# Shaping a minibinder against FarR

One phenylalanine of FarR, a fatty acid efflux pump transcriptional regulator from Lactobacillales, lay against both helices of a 63-residue minibinder. All structures and outcomes described here were computed, and none was tested by experiment.

Target sequence: MENSLDLRIQKTYEALINALLELLTEKTLDKLTVNELCEKARIRRPTFYKHFNDKYDFFNFTVKSLQEHYIAKVEEETDDKHPVRYFTTLFQTMLDAIDEYQKVLLPLQIDNTSFFIFETADEQLNQQLEKQLRHFYDMGYQLPTNVDFSLQVLLGAFRQANFWWLKNQKTVSKKNATDEMKKILQWFFGME

Starting binder sequence: SKEDKEEDAFYFLMAGYQVYRGYRIVINYLEKKYGPDDPLVQKLKRERREFEESHYKAVRGIL

The two are predicted to dock like this:
């Protein structure tokens, strides 16, 4: 019963998210109505308002959900026996999510909640990086130094390499940036 | 191009987000040390909100 209810709620969210993403290719968030969203998703308006206060609340939820989806894809596409492969895939996925944000979502959602969304996304990514680094450490993989300091180096590397790519994205592909990060990760885990 | 403007806007937004993070770090430190009602803490919180609103306006102007 709980699994059935959870599945229905998940399907409702997925339908609304897909409808939003389609409509955002046609019009700005400001011009989009909850009625249009619900009609395209085949969801009744009262059901929408059970979960979300308005379309902006739902948009923020969509951003969070896309980020969670990207992290889940990394875990599907890798196994946890290859730390370089895992963290390289996570970095690539982070760049893909950022690229999608700047092309599809950001031009339509610039308001007082944008930095809060980025703060939440940073926290989720940092938590995932810590979780997986500690996991590989507990499995016996070697790090350059103690795990706490190694984590700080890894967090810094991801953040700064992301900024470097953003600054240079007109001439540096996501693949090239990912390949450079892979070289650093190979060194970091001693797996050259 | 539209894609160029979107890339410039996002980079500019993320650069401003680093300033926002700087405010958060300083405010959290001072708030823990002096409490949430301290005049400097309150001043910095107001300045952070003002920066945030101004920066969003500037980003929208790029698009």
């Amino acid at each position: 019963m709980e699994n059935s209810l959870d599945l229905r709620i998940q399907k409702t969210y997925e339908a609304l998210i897909n409808a939003l993403l389609e409509l955002l290719t046609e019009k700005t968030l400001d011009k989009l109505t909850v009625n249009e969203l619900c009609e395209k998703a085949r969801i009744r308006r009262p059901t929408f308002y059970k979960h979300f206060n308005d379309k902006y609340d739902f948009f923020n939820f969509t951003v969070k959900s896309l980020q969670e989806h990207y992290i889940a894809k990394v875990e599907e596409e890798t196994d946890d026996k290859h730390p370089v492969r895992y963290f390289t895939t996570l970095f690539q996925t982070m760049l893909d999510a950022i690229d999608e944000y700047q092309k599809v979502l950001l031009p339509l959602q610039i308001d007082n909640t944008s930095f809060f969304i980025f703060e939440t996304a940073d926290e989720q990514l940092n938590q995932q990086l810590e979780k997986q680094l500690r996991h590989f450490y507990d499995m016996g993989y070697q790090l350059p130094t103690n795990v706490d300091f190694s984590l700080q180096v890894l967090l810094g590397a991801f953040r700064q390499a992301n900024f470097w790519w953003l600054k240079n994205q007109k001439t540096v592909s996501k693949k090239n940036a990912t390949d450079e990060m892979k070289k650093i990760l190979q060194w970091f885990f001693g797996m050259e | 191009s539209k894609e160029d403007k979107e890339e410039d806007a996002f980079y500019f937004l993320m650069a401003g987000y680093q300033v926002y993070r700087g405010y958060r770090i300083v405010i959290n430190y001072l708030e823990k040390k002096y409490g949430p009602d301290d005049p400097l803490v309150q001043k910095l919180k107001r300045e952070r909100r003002e920066f945030e609103e101004s920066h969003y306006k500037a980003v929208r102007g790029i698009l």

That residue was the target's Phe115. The binder's first helix also covered target Phe118, Phe163 and Leu166, while its second met the target loop around Ile110. Each variant was made from the best design so far and compared with it.

## The helix face and the binder's tail

The variant p.Leu13Trp + p.Gly16Phe weakened predicted affinity and was dropped. Binder Leu13 had rested on target Phe115 and Phe118, and binder Gly16 had grazed Phe115. Two large rings may have crowded this face, but the variant could not be placed reliably on the target, so the cause remained uncertain.

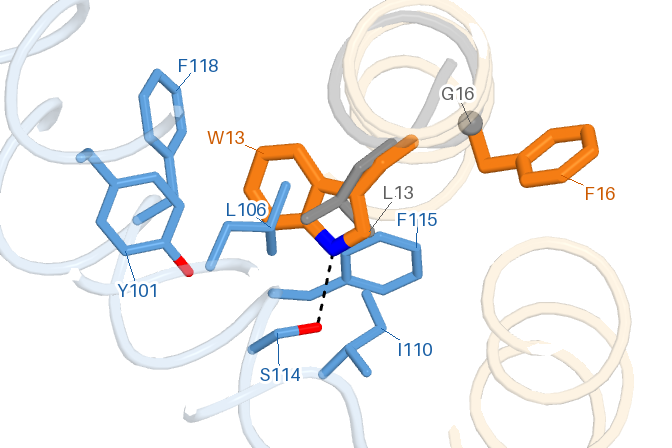
The p.Leu13Trp + p.Gly16Phe mutations near target Phe115 and Phe118, with old side chains gray, new ones orange and target residues blue. Throughout, dashed lines are the polar contacts of just the one model drawn; only those that persist from model to model count as bonds in the text.

When p.Gln18Leu + p.Leu63Trp was tried, the starting design remained the better predicted binder by far. Binder Gln18 had only brushed target Arg159 and Phe163, while the binder's terminal Leu63 had leaned on target Ile110. No dependable complex emerged to show which mutation did the damage.

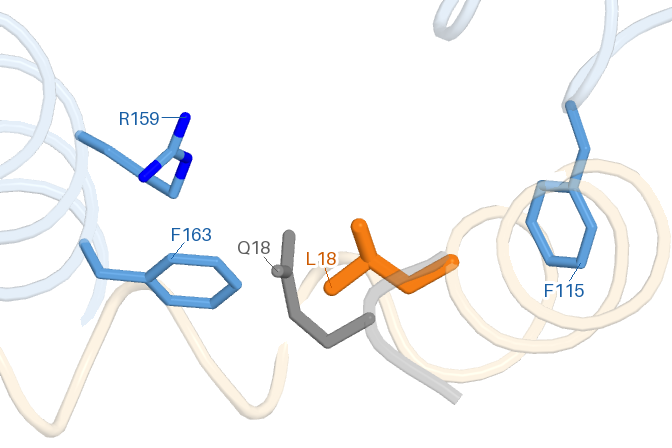
The p.Gln18Leu mutation, laid onto the earlier design's pose, near target Arg159 and Phe163.

With p.Leu63Tyr in place, the target was predicted to be engaged about as well as before. The tyrosine kept the contact with target Ile110, reached target Pro107 and hydrogen-bonded to the backbone of target Leu106. Elsewhere, a salt bridge formed between binder Arg21 and target Asp122, while another between binder Glu3 and target Lys103 disappeared. The added contacts brought no clear gain, and Leu63 stayed.

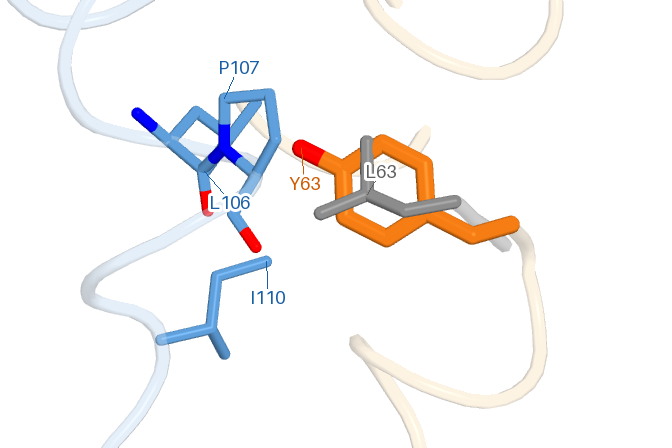
The p.Leu63Tyr mutation beside target Leu106, Pro107 and Ile110.

## The target loop around Ile110

In the model, p.Tyr56Phe appeared to leave the binder better at binding FarR, and it was carried forward. On the binder's second helix, Tyr56 had touched target Ile110, Asp111, Asn112, Ser114 and Phe115, hydrogen-bonding to the backbones of Asp111 and Phe115. Phenylalanine gave up those bonds and the Ser114 contact but kept the remaining packing. Perhaps the bonds had not repaid the cost of taking a hydroxyl out of water.

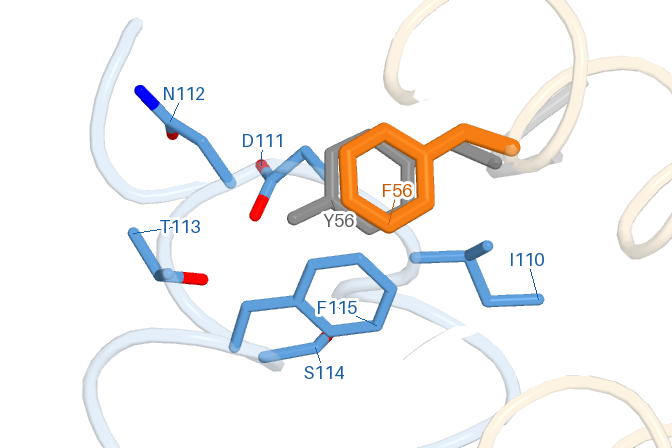
The p.Tyr56Phe mutation beside the target stretch from Ile110 to Phe115.

With p.Phe56Thr in place, predicted binding was weaker than for the best design so far. Threonine retained target Asp111 but lost target Ile110, Asn112 and Phe115. This small, polar side chain probably could not span the surface covered by the ring, so Phe56 was retained.

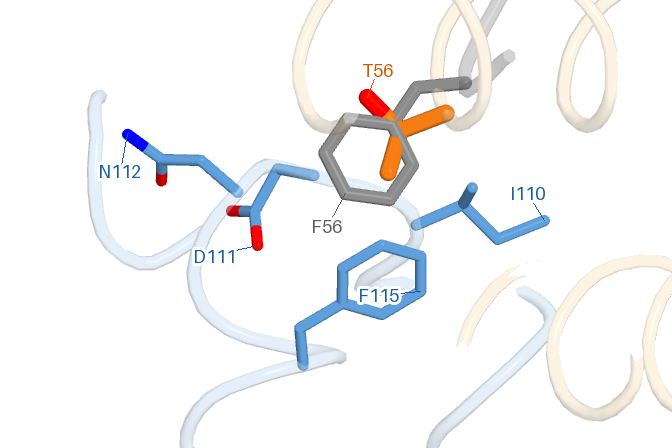
The p.Phe56Thr mutation near target Ile110, Asp111, Asn112 and Phe115.

The pair p.Met14Gly + p.Phe56Ile lowered expected affinity and was set aside. Binder Met14 had nestled against target Phe118, Phe163 and Leu166, a patch that glycine scarcely reached. Isoleucine held target Ile110 and Asp111 but missed Asn112 and Phe115. Either loss could have mattered, as could glycine's tendency to loosen a helix.

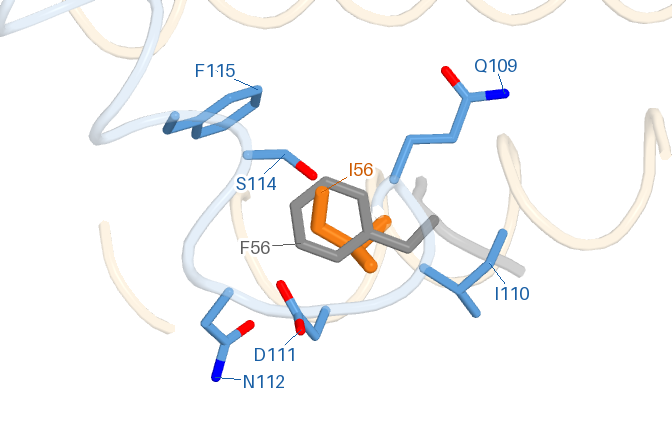
The p.Phe56Ile mutation near target Ile110, Asp111, Asn112 and Phe115.

## The hydrophobic patch and its charged rim

When p.Arg21Gln + p.Phe51Trp was introduced, it roughly matched the best design so far in predicted binding and was not adopted. Binder Arg21 had formed a salt bridge with target Asp122 while sitting near the positive charge of target Arg159. Glutamine removed that like-charge pairing and replaced the bridge with a hydrogen bond, possibly an even trade. Binder Trp51 made fuller contact with target Phe115 than its predecessor had, without evident benefit to the pair.

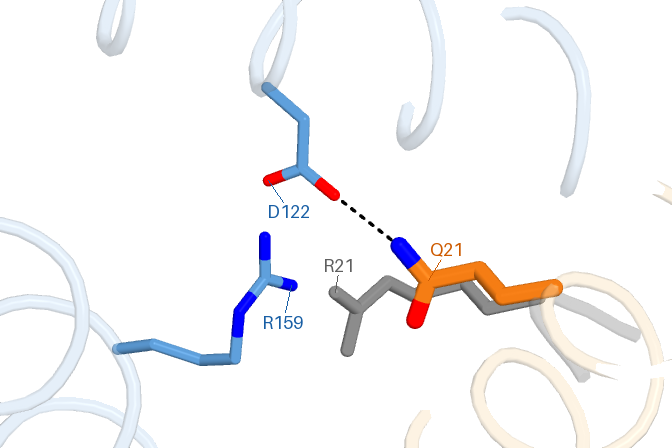
The p.Arg21Gln mutation near target Asp122 and Arg159.

With p.Glu7Lys + p.Met14Tyr in place, the modelled target was engaged better, and both mutations were kept. Binder Lys7 still touched target Gln169 but lacked the glutamate's salt bridge to target Lys170. Binder Tyr14 met target Phe118, Phe163 and Leu166, just as methionine had. A ring may have suited this aromatic patch better, but the contacts did not explain the gain, and neither mutation was tested alone.

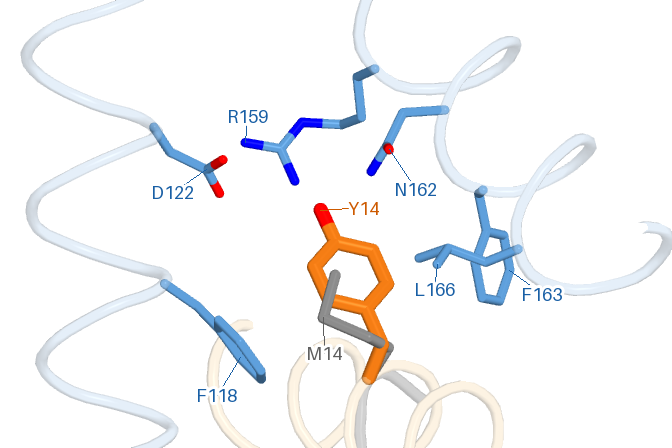
The p.Met14Tyr mutation among target Phe118, Phe163 and Leu166.

In the model, p.Arg21Gln + p.Glu52Thr appeared to leave binding no better or worse, so neither mutation was carried forward. Binder Gln21 removed the like charge near target Arg159 but this time found no stable partner, while binder Gln18 gained a hydrogen bond to that arginine. Binder Thr52 lay against target Phe115, as the glutamate had.

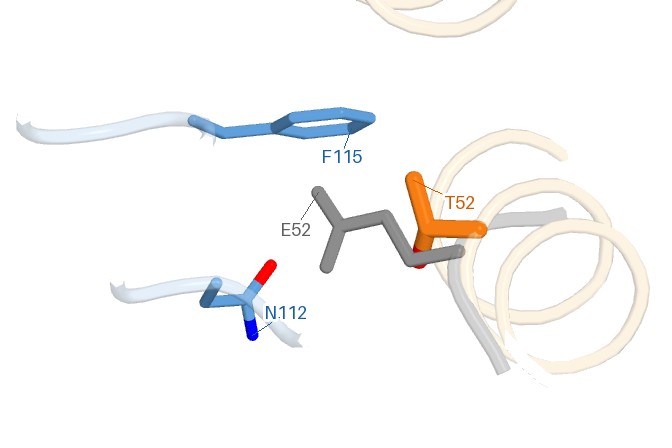
The p.Glu52Thr mutation near target Asn112 and Phe115.

With p.Phe10Val + p.Tyr14Asp in place, computed binding was weaker, and the pair was discarded. Binder Phe10 had sat among target Ile98, Tyr101, Gln102, Leu106, Phe118 and Leu166, of which valine reached only Gln102. Binder Asp14 lost target Phe118 and put a charge against target Phe163 and Leu166. Reduced packing and a charge on a nonpolar surface were both plausible causes.

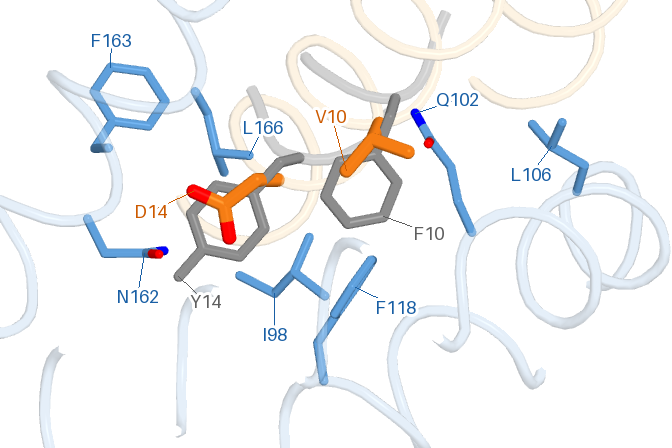
The p.Phe10Val + p.Tyr14Asp mutations near target Gln102, Phe118, Phe163 and Leu166.

The single mutation p.Leu13Arg reduced predicted affinity and was not kept. Binder Leu13 had fitted against target Ser114, Phe115 and Phe118, whereas arginine only skimmed these and nearby residues. Binder Tyr17 also lost its hydrogen bond to the backbone of target Glu119. A preference for a compact, nonpolar side chain would fit both this result and the earlier variant containing Trp13.

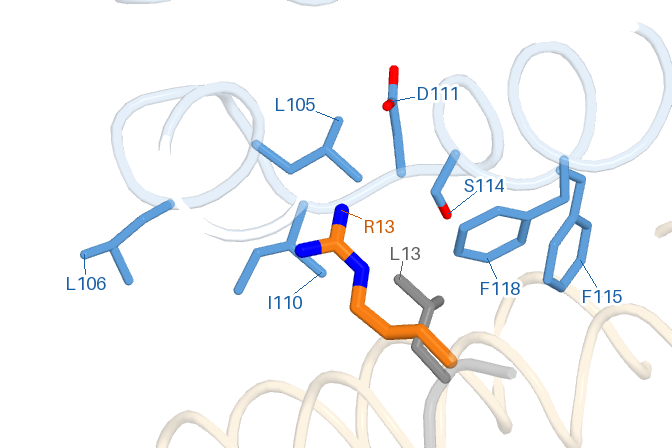
The p.Leu13Arg mutation near target Ser114, Phe115 and Phe118.

When p.Phe10Ile + p.Glu52Ser went in, it outperformed the best design so far in predicted binding and took its place. Binder Ile10 kept target Tyr101, Gln102 and Leu166 but relinquished Ile98, Leu106 and Phe118. Binder Ser52 made only glancing contact with target Asn112 and Phe115, where glutamate had rested on the latter. These sparser contacts did not account for the improvement, and neither mutation could be credited separately.

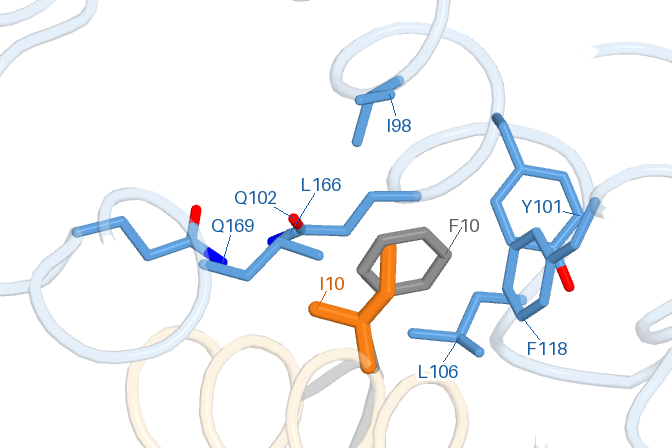
The p.Phe10Ile mutation near target Tyr101, Gln102 and Leu166.

## Across the patch and the loop

With p.Tyr14Arg + p.Phe56Ile in place, the target was predicted to be engaged far worse, and the variant was dropped. It removed the binder rings that had covered target Phe118, Phe163 and Leu166 on one side and the target's Ile110 loop on the other. Disturbing both regions may have been too much, although there was no trustworthy bound structure in which to inspect new contacts.

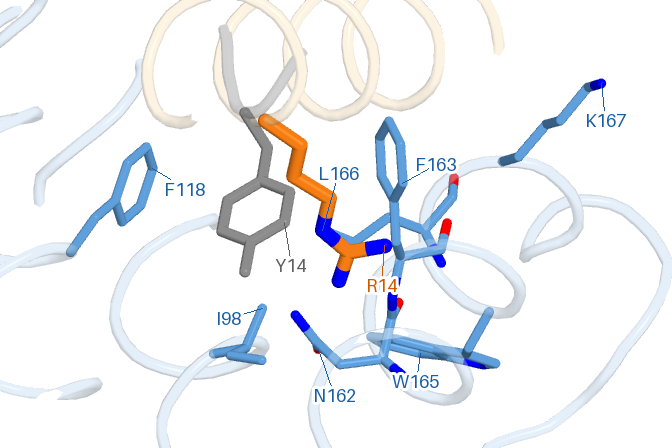
The p.Tyr14Arg mutation, laid onto the earlier design's pose, near target Phe118, Phe163 and Leu166.

In the model, p.Ile10Phe + p.Tyr14Met appeared to leave the binder worse at binding, so this return to the starting residues was not kept. Binder Phe10 regained target Ile98, Leu106 and Phe118, and binder Met14 touched the same residues as tyrosine. The result supported Ile10 and Tyr14 as a pair, though the contacts did not reveal why.

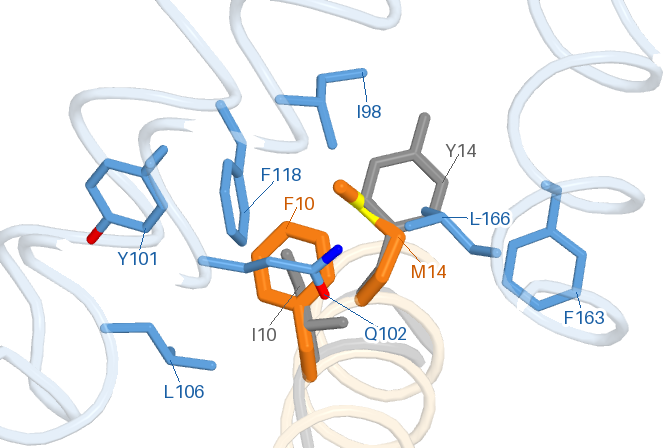
The p.Ile10Phe + p.Tyr14Met mutations near target Ile98, Leu106, Phe118 and Phe163.

With p.Phe56Leu in place, expected binding was weaker than for the best design so far, and Phe56 stayed. Leucine retained target Ile110, Asp111 and Phe115 but lost Asn112. Together with the other variants at this position, this suggested that the loop favored a flat, nonpolar ring over hydrophobicity alone.

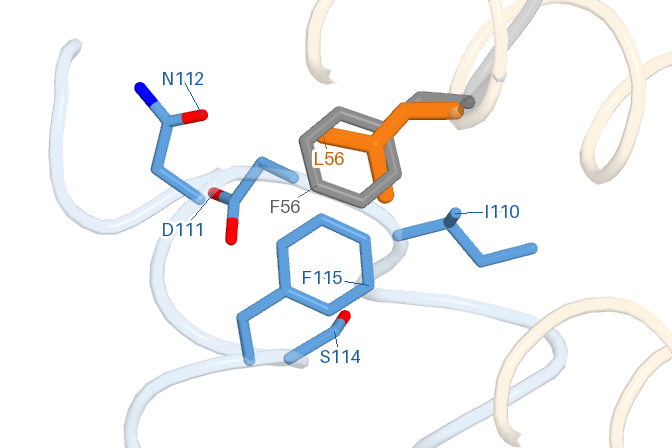
The p.Phe56Leu mutation near target Ile110, Asp111, Asn112 and Phe115.

## The whole interface

The best design overall carried p.Glu7Lys + p.Phe10Ile + p.Met14Tyr + p.Glu52Ser + p.Tyr56Phe. It was predicted to bind far better than the starting design, and its interface was modelled with confidence.

Final binder sequence: SKEDKEKDAIYFLYAGYQVYRGYRIVINYLEKKYGPDDPLVQKLKRERREFSESHFKAVRGIL

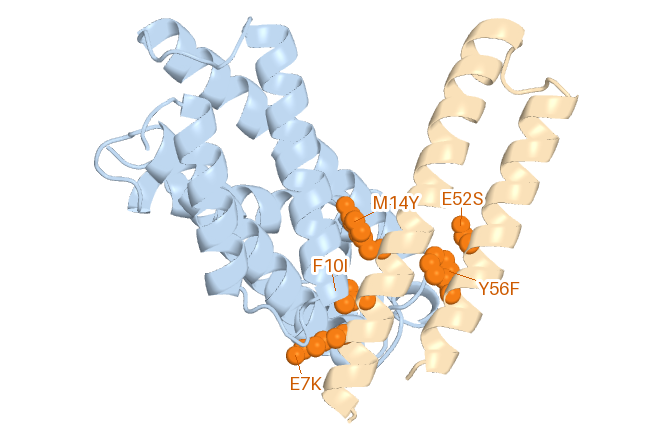
The whole final complex, with the target pale blue, the binder pale orange and the side chains that differ from the start as orange spheres.

The predictions favored a largely nonpolar face on the binder's first helix: Ile10 against target Tyr101, Gln102 and Leu166, Leu13 against target Ser114 and Phe118, and Tyr14 against target Phe118, Phe163 and Leu166. On the second helix they favored phenylalanine at position 56, the only gain traced to a single mutation. Binder Lys7 and Ser52 arrived with other changes, so their own value remained unknown.

Other binder residues supported the modelled interface but were never varied. Tyr11 lay on target Phe163 and Leu166, Tyr17 and Tyr20 on target Phe115, and Val59 and Arg60 on target Ile110. Binder Tyr17 also hydrogen-bonded to target Glu119 and Asp122, while binder Asp8 and Arg24 formed salt bridges with target Lys170 and Glu119, respectively.

The predictions disfavored arginine at binder position 13 and smaller, nonaromatic residues at 56. Variants with glycine or a charge at 14, added rings at 13 and 16, or leucine at 18 with tryptophan at 63 also fared worse, though these changes were only tested in pairs. Extra contacts alone did not reliably improve predicted binding, and the shape and polarity of the central side chains appeared to matter more.